Target, a HicA-family toxin of an addiction module from a Synergistaceae bacterium (the sequence may be one domain of it): MKSSEIIKILESDGWYWVNTVGSHHHFKHPTKPGRRRLHMEKDIRIYPALLSEDGKYVCVRFPDLPGCNTFGEDYADAIASAKDALGGHLLCMEEDNDPIPSPTPVNKLQPEEDEIAVLIDVRMDILREEERKKSVSKNVTIPAWLNKMAMEHKINFSSALQETLRDRLGV
Starting binder, a nanobody of 114 residues: DVQLQESGGGLVQAGGSLRLSCAASGSISSFNKMGWWRQAPGKEREFVARILNSGNTRLADSVKGRFTISIDSAENTLALQMNRLKPEDTAVYYCFAFSSGLYWGQGTQVTVSS

Predicted complex (target, then binder):
Amino acid sequence: MKSSEIIKILESDGWYWVNTVGSHHHFKHPTKPGRRRLHMEKDIRIYPALLSEDGKYVCVRFPDLPGCNTFGEDYADAIASAKDALGGHLLCMEEDNDPIPSPTPVNKLQPEEDEIAVLIDVRMDILREEERKKSVSKNVTIPAWLNKMAMEHKINFSSALQETLRDRLGV
Amino acid sequence: DVQLQESGGGLVQAGGSLRLSCAASGSISSFNKMGWWRQAPGKEREFVARILNSGNTRLADSVKGRFTISIDSAENTLALQMNRLKPEDTAVYYCFAFSSGLYWGQGTQVTVSS
């Protein structure tokens, strides 16, 4: 049974994520005692990036991943931006079922004269979990009197909406 | 195609606060990077802050501890909270966003009087 299937079962029974310590995800239930814990397999991906200076900026490209580009205000920022871009690009490819190229070994790269190679790593296991829990914004309209009362009682609109949707969907 | 519009600028006394907002014509989640640069009269444009799609932030040393950059998902805006403002913070503040290209707003004036 895959970890994603186990998570779906826990959540269908009302368990919710509370924190992650190392590779263990901890879940609680509003009415059941105790805590559930799930060990997630690490999925570390490493791709070479080629960095070059362009005026005040440091540009980043991934030779194995066409269209995966970013930049930074300096090298440190470029590396941080590269990790974010790599993770997002790979996650999108997985979601689209696109074949993901294997990384080219650093010693087989052919950098341009002004490029330096840097290895960039990402934790795809963590990124999948963050994407699954990602909130989306919804624009809604409610009567003015109801809005005023809710604000006076300091109601958390997101929590209230989520509780109602879960109840109606039976999850 | 992408249009960015800053708001929230104005005149403020030293030590005061302002909150800048940047609205985008499309979903803010579509950008890999967003942030703020500023330009004081007679000076080059300088980096202020940026936020990545992951939520990772970076601020210039001159504003660390005083400014906070964030995404307001409910309003679909980028925000810059500026506290303990100094006269040296006087500048036109430009919002930027990056995805396949780099886009800039028209700027909003912030003036900090002593």

HicA toxins are generally known as small RNA-cutting enzymes held in check by a partner antitoxin. Residues are numbered sequentially along each chain as shown, so the nanobody numbers do not follow an antibody numbering scheme.

The site on the target combines a helical face, a strand edge and a connecting loop. The helices supply D77, A80, S81, D84, A85 and G88; the strands supply Y57, N69, T70, F71 and G72; the loops supply K56, E73 and D74. Two features stand out: a group of acids (E73, D74, D77, D84) and a strand patch centred on the aromatic F71.

The starting binder meets this surface with all three CDRs and some framework. In CDR1, K33 reaches F71, S81 and the acids E73 and D77. In CDR2, R50 pairs with D77, R58 with D74, L52 lies against S81 and D84, and S54 hydrogen-bonds to D84. In CDR3, F98 covers N69, T70 and F71, while L102 also touches F71. Framework residues W37, E44 and F47 contact Y57, K56 and E73.

Structures and binding effects alike are computed, the latter from how a structure prediction model rates each interface; nothing here is measured. Each trial alters the incumbent, the best design so far, and a substitution is carried forward only if the prediction improves.

Consider S54K, in CDR2. Relative to the incumbent, the predicted affinity of this binder for the target is lowered. S54 is a small residue that hydrogen-bonds to the target's D84 through both its backbone and its side chain. With K54 the model settles on no trustworthy placement, so the new contacts cannot be read. Lysine's charge might seem to suit an acid, but its length may be hard to fit where a small serine sat. The incumbent is unchanged.

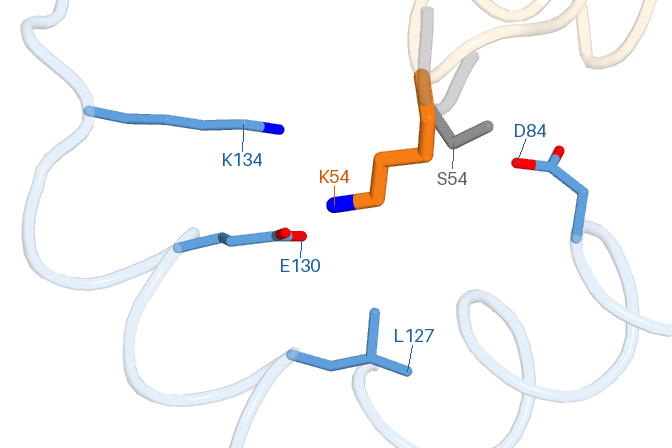
S54K in close-up, with the old side chain gray, the new one orange and the target's D84, L127, E130 and K134 blue. Each close-up shows one of several predicted models, with close polar atoms joined by dashes; the text counts only contacts that most of the models share.

N53S, applied to the neighbouring CDR2 position, yields a binder predicted to be equivalent to the incumbent. N53 only grazes the target's D84 and K134. S53 forms a hydrogen bond to D84, and F96 of the binder's CDR3 now rests on F71. These gains bring no predicted benefit, and the contacts do not say why. N53 stays.

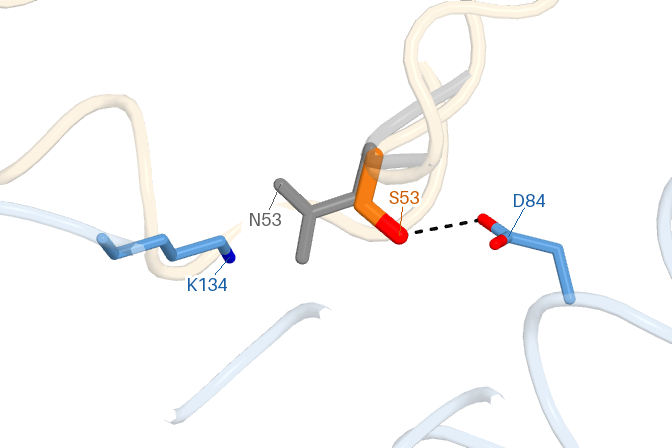
N53S in close-up, with the target's D84 and K134.

L52F in the binder's CDR2, when compared with the incumbent, produces looser predicted binding. L52 is a mid-sized hydrophobic residue lying against the target's S81 and D84. The model finds no reliable pose for the phenylalanine version, so F52's contacts are unknown. One plausible reading is that the larger aromatic ring does not fit the space leucine fills. L52 is retained.

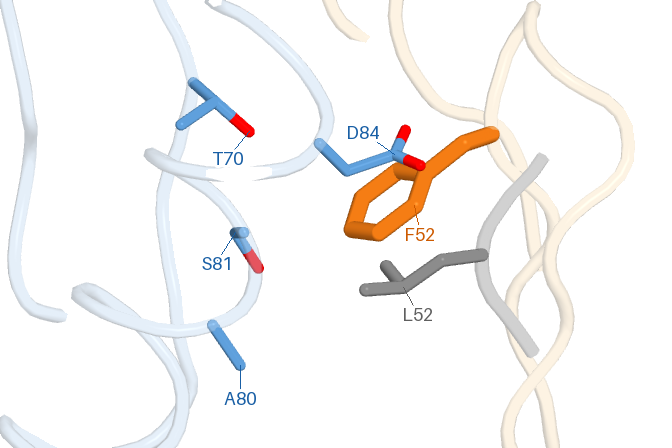
L52F in close-up, with the target's T70, A80, S81 and D84.

Introducing N53R, again in CDR2, is predicted to raise binding to the target. N53 has only marginal contact with D84 and K134; R53 makes a hydrogen bond to D84 through its backbone. The arginine side chain itself shows no firm contact, so a salt bridge cannot be claimed. Its positive charge close to an acidic residue may still help, though that is an inference. R53 joins the incumbent.

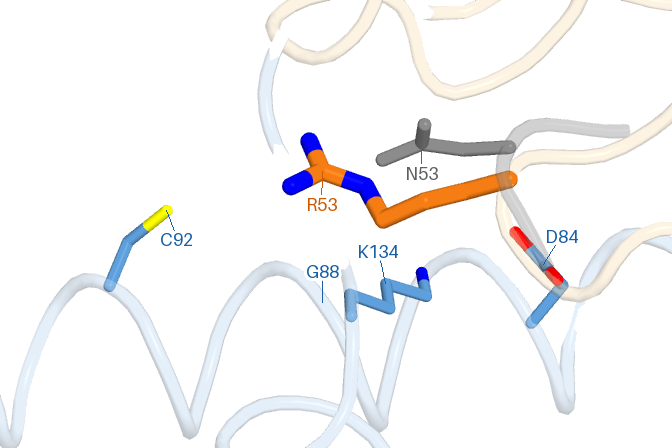
N53R in close-up, with the target's D84, G88, C92 and K134.

Assessed N32Y, in CDR1; the binder is predicted to underperform the incumbent. N32 lies near the target's N69, D84 and A85 without gripping any of them. Y32 does more on paper: it packs against A85 and hydrogen-bonds to H89, while F96 gains contact with F71. The listed contacts therefore do not explain the decline. Tyrosine's bulk may carry a cost that they do not show. N32 remains for now.

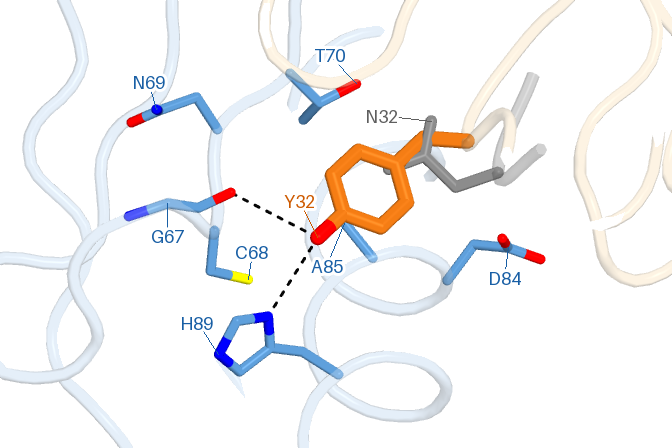
N32Y in close-up, with the target's G67, C68, N69, T70, D84, A85 and H89.

Swapping in R58Y, at the far end of CDR2, is predicted to leave the binder a much weaker binder of the target. In the incumbent, R58 forms salt bridges with D74 and D77 and packs on D77. Tyrosine can offer an aromatic ring and a hydroxyl, but no positive charge to pair with these acids. That loss may contribute, though without a confident pose the actual contacts of Y58 stay unknown. R58 is kept.

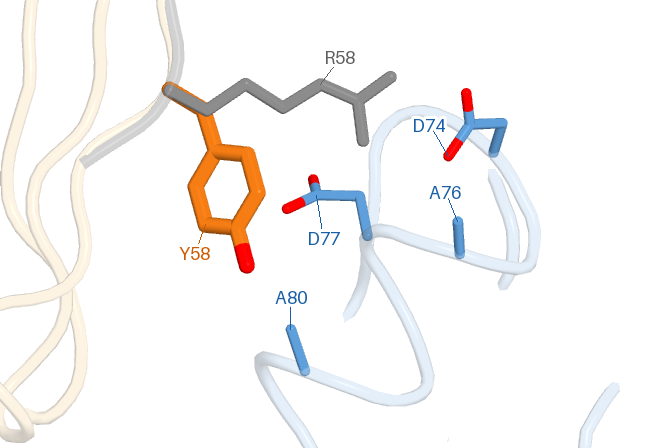
R58Y in close-up, the variant laid onto the earlier design's pose, with the target's D74, A76, D77 and A80.

Consider N32H, a second substitution at this CDR1 position. Relative to the incumbent, the predicted affinity for the target is raised. Where N32 merely brushes the surface, H32 hydrogen-bonds to T70 and D84 and packs on S81, D84 and A85. It thus touches both the strand and the helix. A plausible reason is that histidine combines a polar ring with a moderate size, smaller than tyrosine's. H32 is carried forward alongside R53.

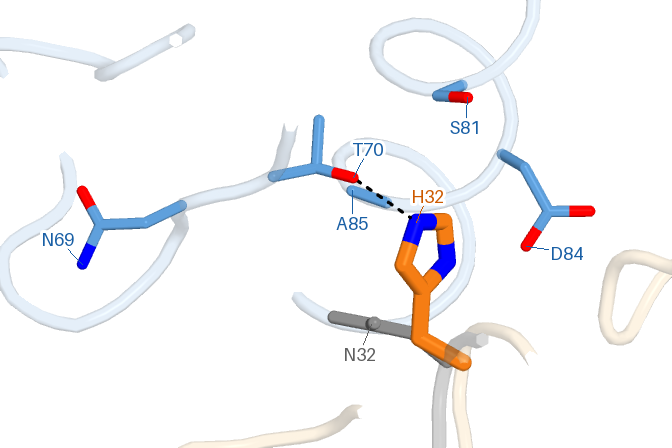
N32H in close-up, with the target's N69, T70, S81, D84 and A85.

S54G/T57I, a pair of CDR2 substitutions applied together, yields a tighter predicted binder of the target. S54 holds D84 through backbone and side chain; G54 keeps the backbone hydrogen bond and gives up the side-chain one. Position 57 has no steady target contact either before or after. The contacts do not explain the gain, and because the two changes arrive together, neither can be credited alone. What can be said is that the serine side chain is dispensable in this combination. Both enter the incumbent.

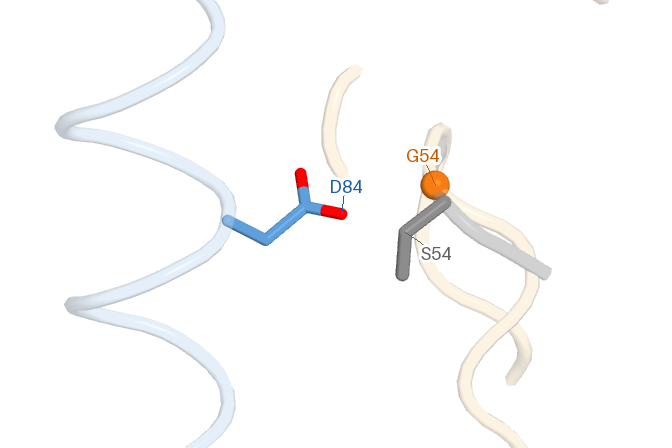
S54G in close-up, from the trial that also carries T57I, with the target's D84.

R50S in the binder's CDR2, when compared with the incumbent, produces far looser predicted binding. R50 forms a salt bridge with D77 on the target's helix. Serine is short and uncharged, so it cannot replace that ionic pairing, which is a likely part of the loss. The model gives no dependable pose for S50, so nothing firmer can be said about its surroundings. R50 stays in place.

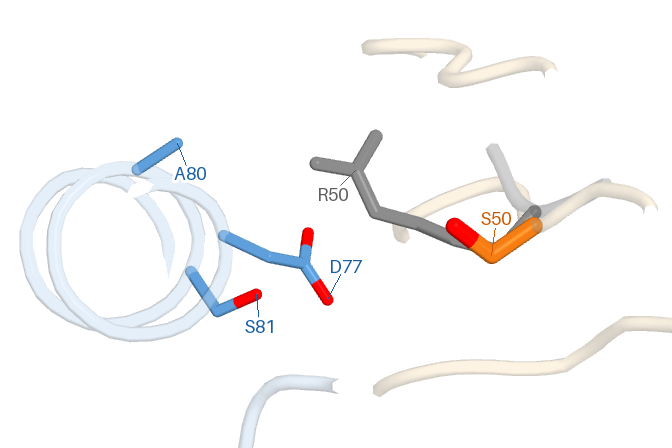
R50S in close-up, with the target's D77, A80 and S81.

Introducing H32I/R50H, one substitution in CDR1 and one in CDR2, is predicted to lower binding to the target sharply. H32 contributes hydrogen bonds to T70 and D84 and packing on the helix; R50 contributes the salt bridge with D77. Isoleucine has no polar side-chain group to renew those hydrogen bonds, and histidine is shorter than arginine and less reliably charged. Either change could hurt, but the trial does not separate them, and its pose is not reliable. Both original residues are kept.

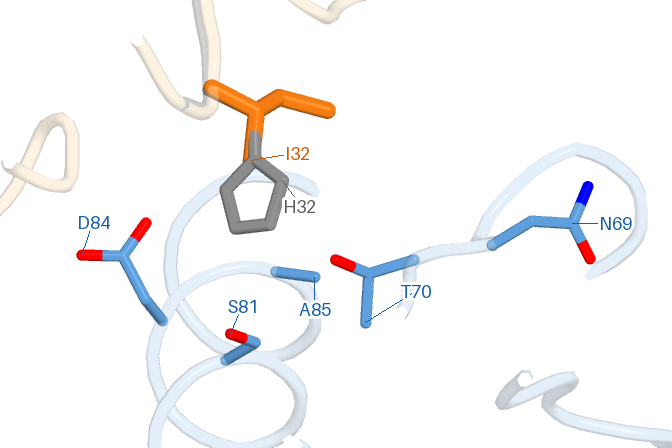
H32I in close-up, from the trial that also carries R50H, the variant laid onto the earlier design's pose, with the target's N69, T70, S81, D84 and A85.

Assessed N56F, in CDR2; the binder is predicted to underperform the incumbent by a wide margin. N56 has only a faint contact with the target's A80. Phenylalanine replaces a modest polar side chain with a large hydrophobic one, and that extra bulk may be poorly accommodated. The model offers no confident arrangement to test the idea. A position with little contact is evidently not free to take any residue, at least in these predictions. N56 remains.

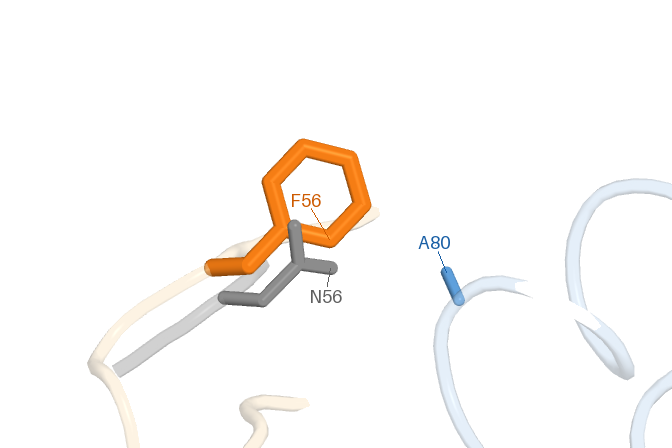
N56F in close-up, with the target's A80.

Swapping in H32G, in CDR1, is predicted to leave the binder a far weaker binder of the target. H32 hydrogen-bonds to T70 and D84 and packs on S81, D84 and A85; G32 keeps only slight contact with D84. L52 picks up packing on S81, but this does not rescue the prediction. Here the likely reason is direct: glycine has no side chain with which to replace histidine's contacts. H32 is retained.

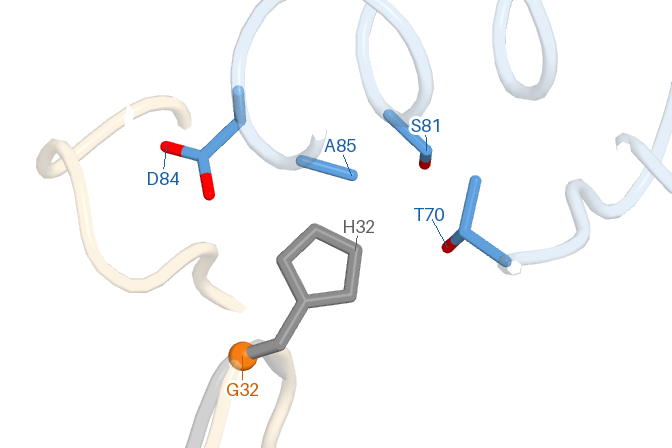
H32G in close-up, with the target's T70, S81, D84 and A85.

Consider L52F once more, now in the improved incumbent. Relative to it, the predicted affinity for the target is greatly lowered. This time the contacts are visible: L52 packs on D84, while F52 packs on A80, S81 and D84. K33 and R58 also gain salt bridges, with D77 for the first and with E73 and D77 for the second. Against this, H32 loses its packing on S81 and G54 loses its backbone hydrogen bond to D84. The larger ring may disturb these neighbours, and the added contacts evidently do not compensate. L52 stays.

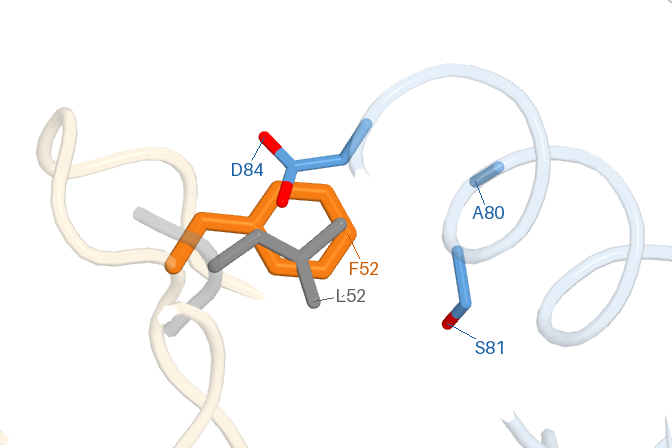
L52F in close-up, in the later design, with the target's A80, S81 and D84.

R53S, applied to CDR2 of the binder, yields a predicted equivalent of the incumbent. In the present design R53 only skims D84 and G88, while S53 hydrogen-bonds to D84. The small polar residue may make up in one specific contact what it lacks in charge and reach. Position 53 thus looks tolerant in this setting. With no predicted gain, R53 is kept.

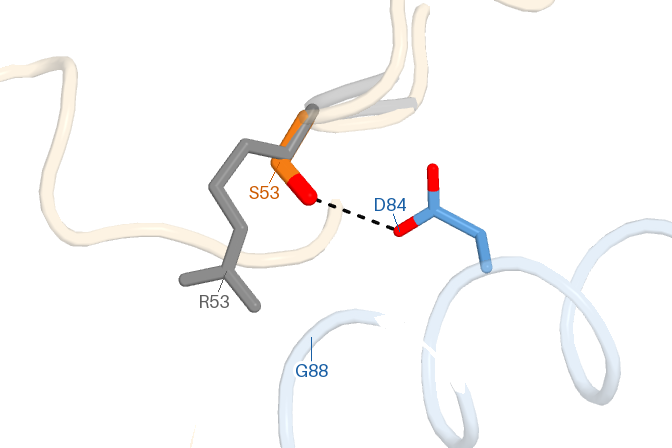
R53S in close-up, with the target's D84 and G88.

G54P in the binder's CDR2, when compared with the incumbent, produces much looser predicted binding. G54 holds D84 through a backbone hydrogen bond; P54 has no steady contact with the target. Around it, K33 gains a salt bridge with D77, R53 gains one with D84, and L102 packs on F71, while H32 loses S81. Proline is far more rigid than glycine, which may be why the backbone contact disappears. The new salt bridges do not offset the decline. G54 stays.

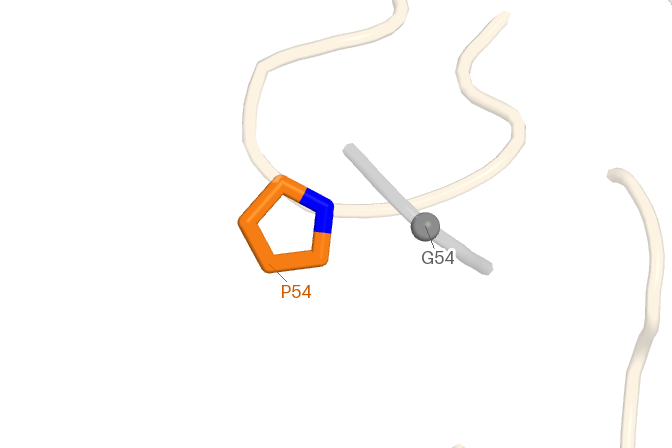
G54P in close-up, the old binder laid onto the new pose, with no target residue close enough to be drawn.

Introducing R58K, in CDR2, is predicted to leave binding to the target intact. R58 forms a salt bridge with D74 and packs on D77. K58 keeps the salt bridge with D74 and packs on both E73 and D77. The two side chains share a positive charge and a long, flexible reach, which plausibly explains why one can stand in for the other beside these acids. Since the prediction does not improve, R58 remains.

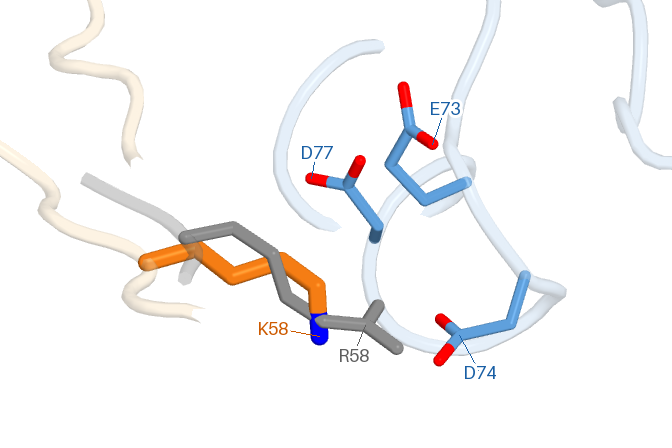
R58K in close-up, with the target's E73, D74 and D77.

Assessed K33H, in CDR1; the binder is predicted to fall far short of the incumbent. K33 does several jobs: its side chain hydrogen-bonds to the backbone of F71 and to S81, and it also packs on F71. Histidine is shorter and less reliably charged, so it may fail to cover the same ground. The pose is too uncertain to show which contacts are actually lost. K33 is kept.

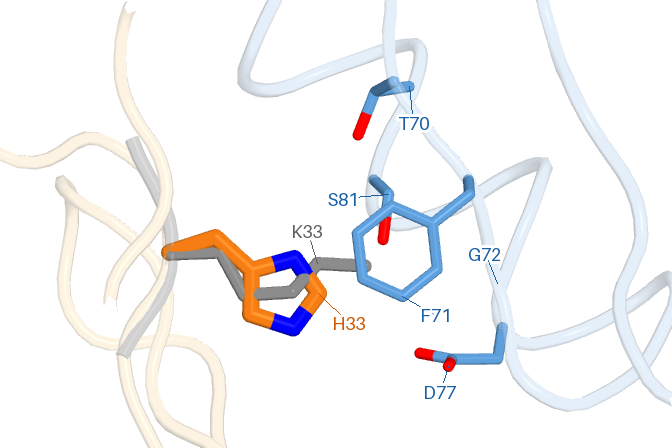
K33H in close-up, the variant laid onto the earlier design's pose, with the target's T70, F71, G72, D77 and S81.

Swapping in R53Y/R58G, two CDR2 substitutions at once, is predicted to leave the binder an equally good binder of the target. Y53 hydrogen-bonds to E131 and, through its backbone, to D84 and K134, where R53 has only light contact. G58 has no steady contact, so the salt bridge with D74 and the packing on D77 are gone. The gains at 53 may balance the losses at 58, but the pair is not tested apart. The incumbent stands.

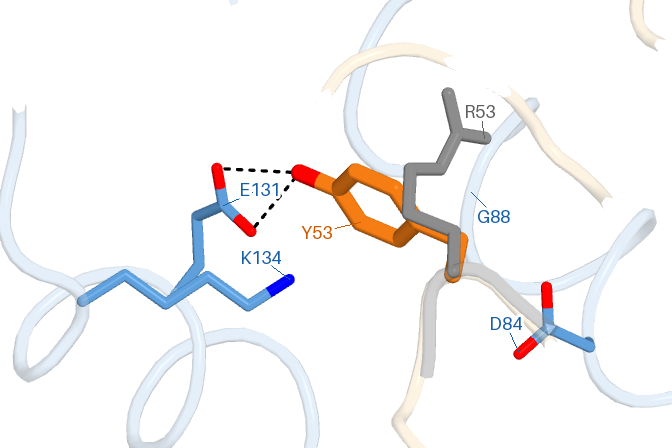
R53Y in close-up, from the trial that also carries R58G, with the target's D84, G88, E131 and K134.

The best design overall is therefore the start with N32H, N53R, S54G and T57I, and its predicted binding is far better than that of the start: DVQLQESGGGLVQAGGSLRLSCAASGSISSFHKMGWWRQAPGKEREFVARILRGGNIRLADSVKGRFTISIDSAENTLALQMNRLKPEDTAVYYCFAFSSGLYWGQGTQVTVSS

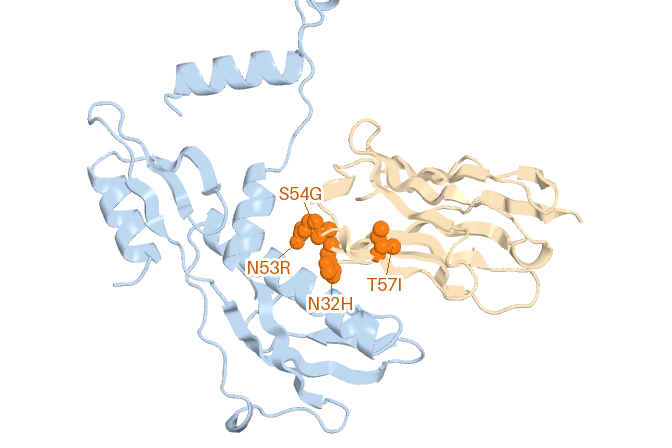
The whole final complex, target pale blue and binder pale orange, with the side chains that differ from the start shown as orange spheres.

What does this target want from a binder? The predictions favor a CDR1 that bridges strand and helix. At position 32, histidine does this by reaching T70, S81, D84 and A85. Glycine leaves the contacts unfilled, tyrosine adds contacts yet scores worse, and isoleucine fails only in company with a change at 50, so its own effect is unknown. At 33, the predictions favor lysine, which engages F71 and S81; histidine is a poor substitute.

In CDR2, the target's acids favor basic partners, but not equally at every position. Arginine at 50, facing D77, should be kept: serine is strongly disfavored, and histidine is tried only alongside another change. At 58, arginine and lysine are interchangeable near D74 and D77, while tyrosine is to be avoided. Glycine at 58 is tolerated together with tyrosine at 53, so a basic residue there is helpful rather than strictly required. Position 53 is permissive: arginine improves the early design, yet serine matches it later.

The predictions also favor restraint in size and shape. Leucine at 52 suits the surface by S81 and D84, and phenylalanine is worse in both designs tested. At 54, a small residue that keeps its backbone bond to D84 is preferred; lysine and proline should be avoided. Glycine there is favorable in combination with isoleucine at 57, with the credit unresolved. Phenylalanine at 56 is best avoided too, despite the slight contact made by asparagine.

Finally, F98 in CDR3 covers N69, T70 and F71, while W37 and F47 in the framework meet Y57 and E73. These aromatic contacts persist in the final model, but no trial changes them, so their importance is plausible rather than tested. The broader lesson is that more contacts do not guarantee a better prediction: a new side chain must also leave its neighbours' contacts in place.